# Fitting a minibinder to glutaredoxin-4

How can a small protein complement a surface that mixes positive charge, negative charge and exposed aromatic rings? That is the problem posed by this site on the glutaredoxin domain of monothiol glutaredoxin-4 from *Schizosaccharomyces pombe*. All structures here, and all verdicts on binding, are computed rather than measured.

The target sequence: NERLSTLTNAHNVMLFLKGTPSEPACGFSRKLVGLLREQNVQYGFFNILADDSVRQGLKVFSDWPTFPQLYIKGEFVGGLDIVSEMIENGELQEMLPN

The starting 80-residue binder: MSMSAEEFLRRARELLARVAERVAARFRRSRLRLLRAAGISPEELSERVREGMARAEEEAIDRILAAVFRQMVEEWLESQ

Backbone model:
């Protein structure tokens, strides 16, 4: 949990995905990366395929069973579908740090 | 540490229930933000409008749960 707390707080906006933003390893991760790019969101990232203990731990830590996972100011916001809804209703931009 | 389909489905049902609660809470917050932005007090909504909003939210929750479940199946299969 200490390591997971450190990772989720490493940047104001933190993305945990399969692969990297330049080479997403699954369609869900690729789609979320694309949404963040369209919204000009600056973020840090972690490729959960590189560390299975982080991958499995984050499911428990966030109580969310899938990837990608987005964190803002250390708080789990959601995965692809929730973030997509937040973009559609304008909420994501209001949550971003200035 | 592979997981049987029966155990996966049991855990998935429990997790999806929590996902549904979390999504519902987010929709409530989003509704309040949209109403506030429009200058509308939640108490001013007619029953018809409230029911329509509730129905739309239920449909969206169902879509999200189906999508999350599909993602959970993929995650489980990768662990086999």
């Amino acid at each position: 949990n200490e390591r997971l707390s450190t990772l989720t707080n490493a940047h104001n906006v933190m993305l945990f995905l399969k692969g990297t933003p330049s080479e997403p390893a699954c369609g869900f991760s690729r789609k979320l990366v694309g949404l963040l790019r369209e919204q000009n969101v600056q973020y840090g990232f972690f490729n959960i395929l590189a560390d299975d203990s982080v991958r499995q731990g984050l499911k428990v830590f966030s109580d969310w069973p899938t990837f990608p996972q987005l964190y803002i100011k250390g708080e789990f916001v959601g995965g692809l579908d929730i973030v997509s809804e937040m973009i559609e209703n304008g909420e994501l931009q209001e949550m971003l740090p200035n | 540490m592979s997981m049987s389909a029966e155990e996966f489905l049991r855990r998935a049902r429990e997790l999806l229930a929590r996902v549904a609660e979390r999504v519902a809470a987010r929709f409530r917050r989003s509704r309040l933000r949209l109403l506030r932005a429009a200058g509308i007090s939640p108490e001013e909504l007619s029953e018809r409008v409230r029911e329509g909003m509730a129905r739309a939210e239920e449909e969206a929750i169902d879509r999200i749960l189906a999508a999350v479940f599909r993602q959970m199946v993929e995650e489980w299969l990768e662990s086999q």

The binder meets the target with two helices. Each round mutates the running best, initially the starting design.

## 1. R18→N + R26→D + E75→D

Binder R18 forms a salt bridge with target D63, R26 with target E91, and E75 with target K18, R55 and K59. Do you think R18→N + R26→D + E75→D pushes affinity up or down?

Down, by prediction, so the mutations are dropped. N18 hydrogen-bonds to target D63, D26 makes little contact, and D75 pairs only with target K18. Lost charge pairing is a plausible cause, though no single mutation can be blamed.

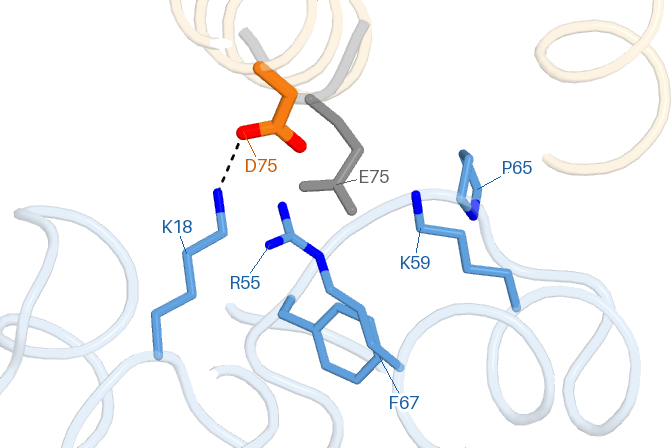
E75→D, with the old side chain gray, the new one orange, and target residues including K18, R55 and K59 blue. The close-ups each come from a single predicted structure, whose polar contacts are dashed; the discussion ignores those that don't recur across predictions.

## 2. L34→N + A67→N + Q71→T

Binder L34 and A67 graze target N89 and D81 respectively, while Q71 rests against target F28 and hydrogen-bonds to T66. How would binding shift with L34→N + A67→N + Q71→T?

It is predicted to stay about level, and the starting design remains. T71 touches target T66 without the hydrogen bond, while binder N67 picks up target F28, perhaps compensating.

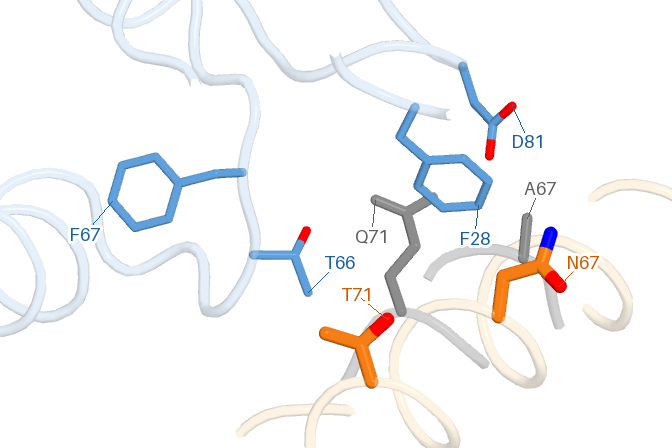
Q71→T and A67→N beside target F28, T66 and D81.

## 3. R33→L + A54→E + Q71→E + E75→D

Binder R33 pairs with target E94, A54 has no steady partner, Q71 meets target F28 and T66, and E75 bridges the target's basic cluster of K18, R55 and K59. Imagine R33→L + A54→E + Q71→E + E75→D: how would affinity compare?

Predicted affinity is comparable, and nothing is kept. L33 loses its salt bridge, but E71 gains one with target K18 and D75 holds the cluster, so gains and losses may cancel.

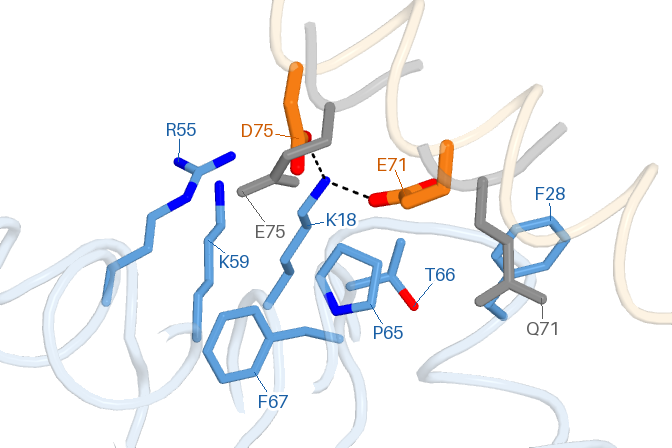
E75→D and Q71→E among target K18, F28, R55, K59 and T66.

## 4. Q71→F

Binder Q71 lies against target F28 and hydrogen-bonds to T66. Does Q71→F undermine what the running best does well?

No, predicted binding keeps pace, though glutamine stays. The ring contacts target K18, F28, T66 and F67, and this broader packing may offset the missing hydrogen bond.

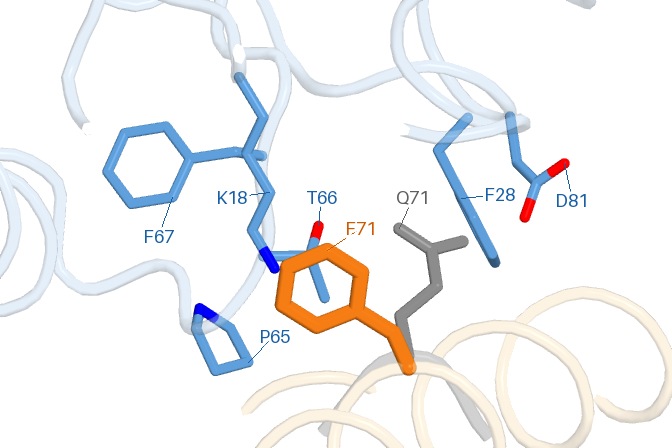
Q71→F with target K18, F28, T66 and F67.

## 5. R18→Y + R33→Y + E78→K

Binder R18 pairs with target D63, R33 with target E94, and E78 with target K18 and R55. Which way would you expect R18→Y + R33→Y + E78→K to move affinity?

Far down, in the prediction, and the set is discarded. The binder cannot be placed reliably, so its new contacts are unknown. Removing arginines from acidic partners while bringing lysine to a basic patch probably spoils the charge match.

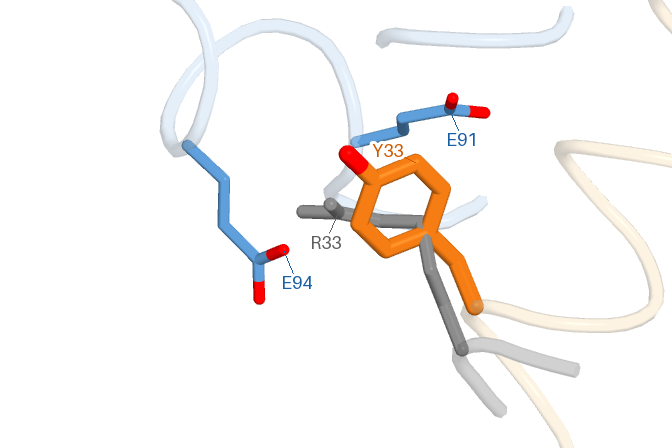
R33→Y with target E91 and E94.

## 6. E75→Y

Binder E75 forms salt bridges with target K18, R55 and K59. What happens to binding if the binder takes on E75→Y?

It is predicted to weaken greatly, so the mutation is rejected. Tyrosine only brushes target R55 and K59. A bulky, neutral ring apparently cannot replace a carboxylate among these positive charges.

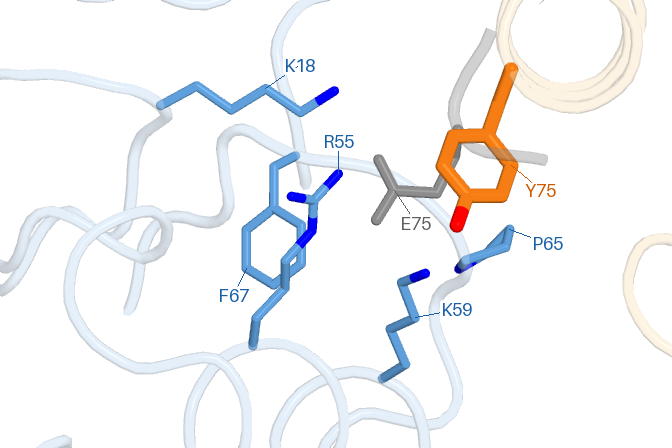
E75→Y beside target K18, R55 and K59.

## 7. F27→E

Binder F27 leans against target E85. Picture a version differing only by F27→E: how would its affinity compare?

Predicted affinity is higher, and this becomes the running best. The contacts do not explain why: E27 sits near the like charge of target E85, and some contacts elsewhere disappear.

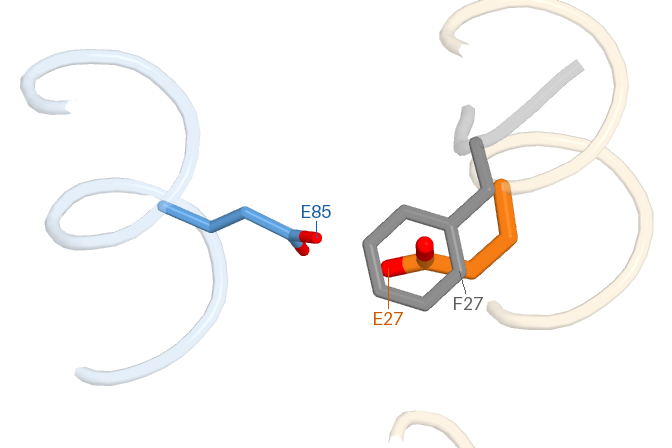
F27→E next to target E85.

## 8. M1→G + L15→N + E57→D

Binder L15 skims target P65, while M1 and E57 make no lasting contact. Does M1→G + L15→N + E57→D set the running best back?

No, predicted binding improves, and all three carry forward. N15 now sits against target P65, while G1 and D57 remain outside the interface. The closer fit may help, but its contribution is not isolated.

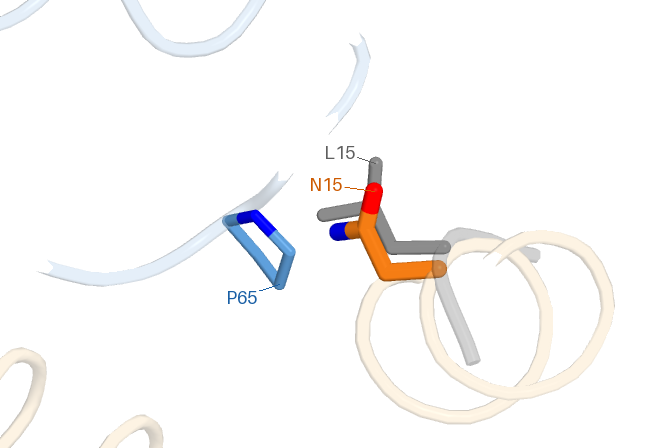
L15→N next to target P65.

## 9. S30→Y

Binder S30 now hydrogen-bonds to target N89. In your view, does S30→Y raise or lower affinity?

Neither, the prediction suggests, so serine stays. Tyrosine lies against target N89 and E91, possibly an even trade of hydrogen bonding for packing.

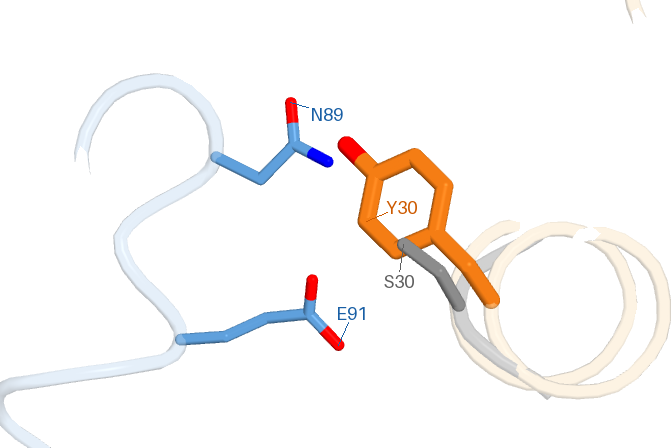
S30→Y with target N89 and E91.

## 10. E78→Y

Binder E78 pairs with target K18 and R55. How would binding respond to E78→Y?

It is expected to weaken, and glutamate is retained. Tyrosine finds no steady partner, suggesting that this position contributes through its negative charge.

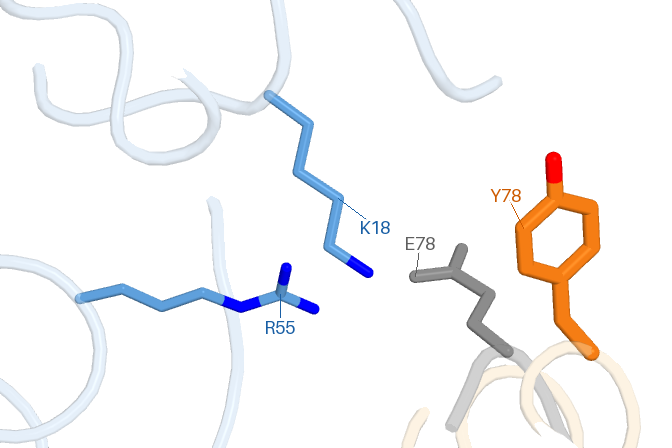
E78→Y with target K18 and R55.

## 11. E75→D

Binder E75 still bridges target K18, R55 and K59. Suppose the only difference is E75→D: where would affinity stand?

Higher, as modelled, giving a new running best. Aspartate pairs with target K18 and R55 but loses K59, and binder E78 loses target R55. Keeping the charge probably explains why aspartate is tolerated where tyrosine is not, but the contacts do not account for the gain.

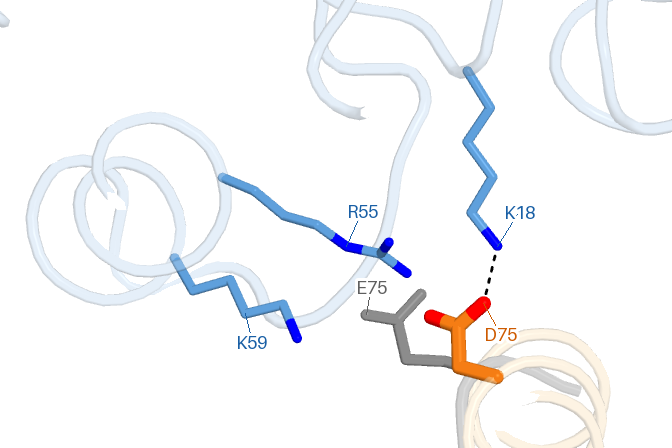
E75→D among target K18, R55 and K59.

## 12. R33→L

Binder R33 pairs with target E94, touches E91 and hydrogen-bonds to the backbone of N89. Does R33→L erode what the running best achieves?

Yes, predicted binding slips slightly, so arginine stays. Leucine merely grazes target E91. The lost polar contacts seem to matter modestly, which fits their being offset in round 3.

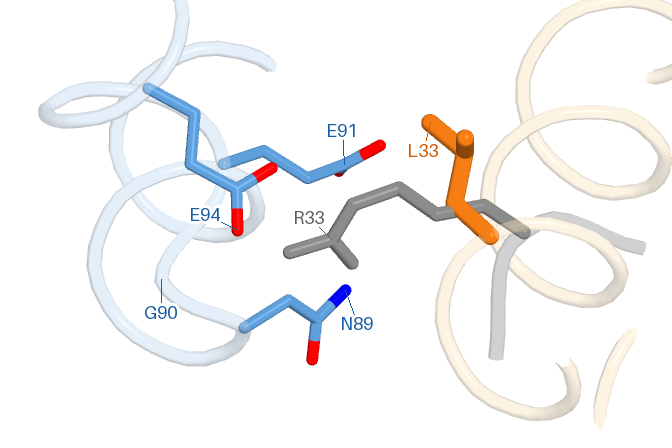
R33→L beside target N89, E91 and E94.

## 13. R22→V + A60→Y + D75→Y + E78→Y

Binder R22 lies against target W64 and F76 and hydrogen-bonds to the S62 backbone. Binder A60 hardly reaches target E85, while D75 and E78 engage the target's basic cluster. Would you say R22→V + A60→Y + D75→Y + E78→Y sends affinity up or down?

Sharply down, by prediction, with no dependable binding arrangement, and the set is dropped. Rounds 6 and 10 make the lost acids likely contributors, though the other mutations may add to the damage.

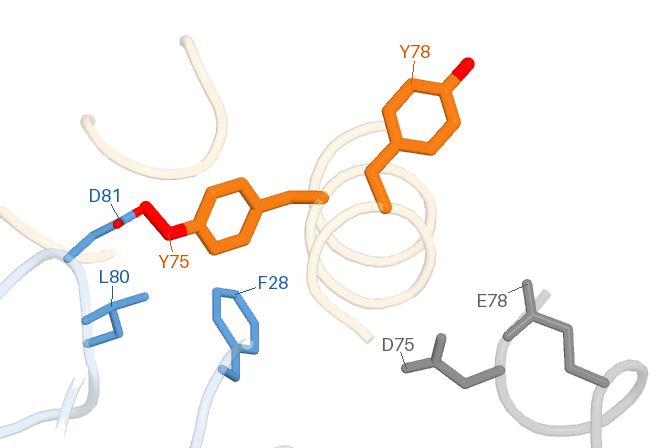
D75→Y and E78→Y with target F28, L80 and D81, the old binder laid onto the new pose.

## 14. E27→Y + Q71→I + M72→F + E74→V

Binder E27 lies near target E85, Q71 contacts target F28 and T66, M72 meets target P65, and E74 touches target F28. How would binding change with E27→Y + Q71→I + M72→F + E74→V?

It is predicted to fall steeply, so none is kept. The modelled placement is too uncertain to yield contacts. Branched or bulkier side chains may fit poorly around target F28 and P65, but the cause is unresolved.

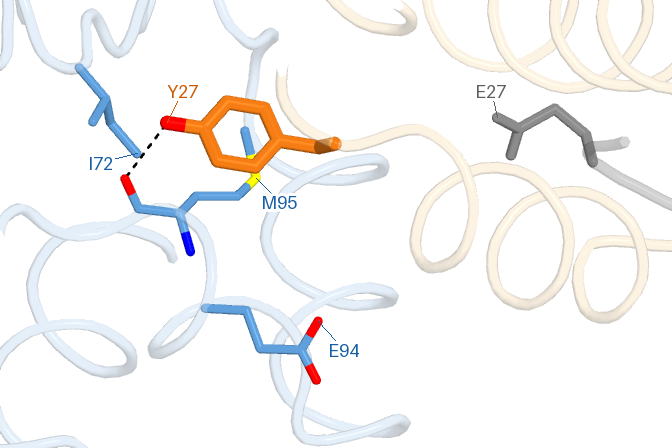
E27→Y with target I72, E94 and M95, the old binder overlaid on the new pose.

## 15. S41→A + R48→E + A67→S + L77→R

Binder A67 lightly touches target D81, while S41, R48 and L77 have no steady target contact. Imagine adding S41→A + R48→E + A67→S + L77→R: how would affinity compare?

Computed affinity is higher, and all four are adopted. S67 hydrogen-bonds to target D81, while the other three stay outside the interface. Binder D75 regains target K59, and E78 regains target R55. These polar contacts may explain the gain, though no mutation is tested alone.

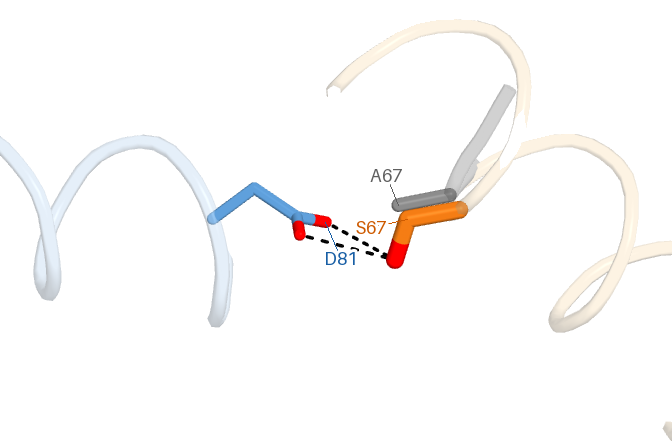
A67→S next to target D81.

## Which design comes out best?

The design from round 15 does, with predicted binding far better than the start. It carries M1→G + L15→N + F27→E + S41→A + R48→E + E57→D + A67→S + E75→D + L77→R.

Its sequence: GSMSAEEFLRRARENLARVAERVAARERRSRLRLLRAAGIAPEELSEEVREGMARADEEAIDRILASVFRQMVEDWRESQ

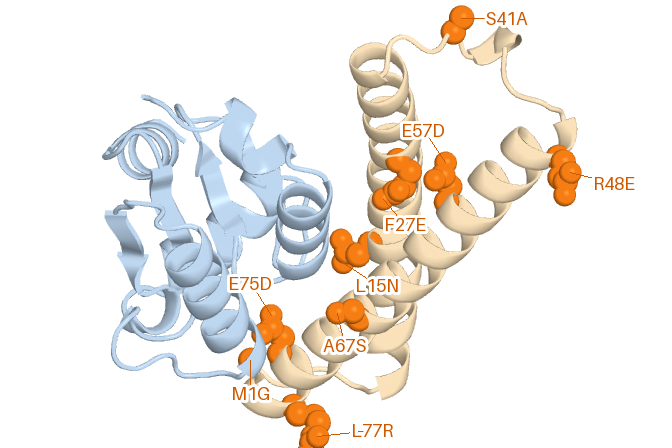
The final complex, with the target pale blue, the binder pale orange, and side chains that differ from the start as orange spheres.

## What does this target want from a binder?

The predictions most clearly favor acids at binder positions 75 and 78, on the second helix, facing target K18, R55 and K59. Aspartate is preferred at 75.

On the first helix, the favored design keeps R18, R26 and R33 opposite target D63, E91 and E94 respectively, although only R33 is tested alone, and its benefit is slight. Glutamate is favored over phenylalanine at 27, for unclear reasons.

Between the charged patches, binder V19, R22, V68 and M72 cover the target's W64 and P65 region with hydrocarbon surface, though their separate contributions are untested. Small polar residues at binder positions 15 and 67 accompany predicted gains. Position 30 tolerates tyrosine, and 71 accepts several kinds of side chain.

The predictions argue against replacing either acid at 75 or 78 with tyrosine, stripping several salt bridges at once, or remodelling positions 27, 71, 72 and 74 together with more hydrophobic residues.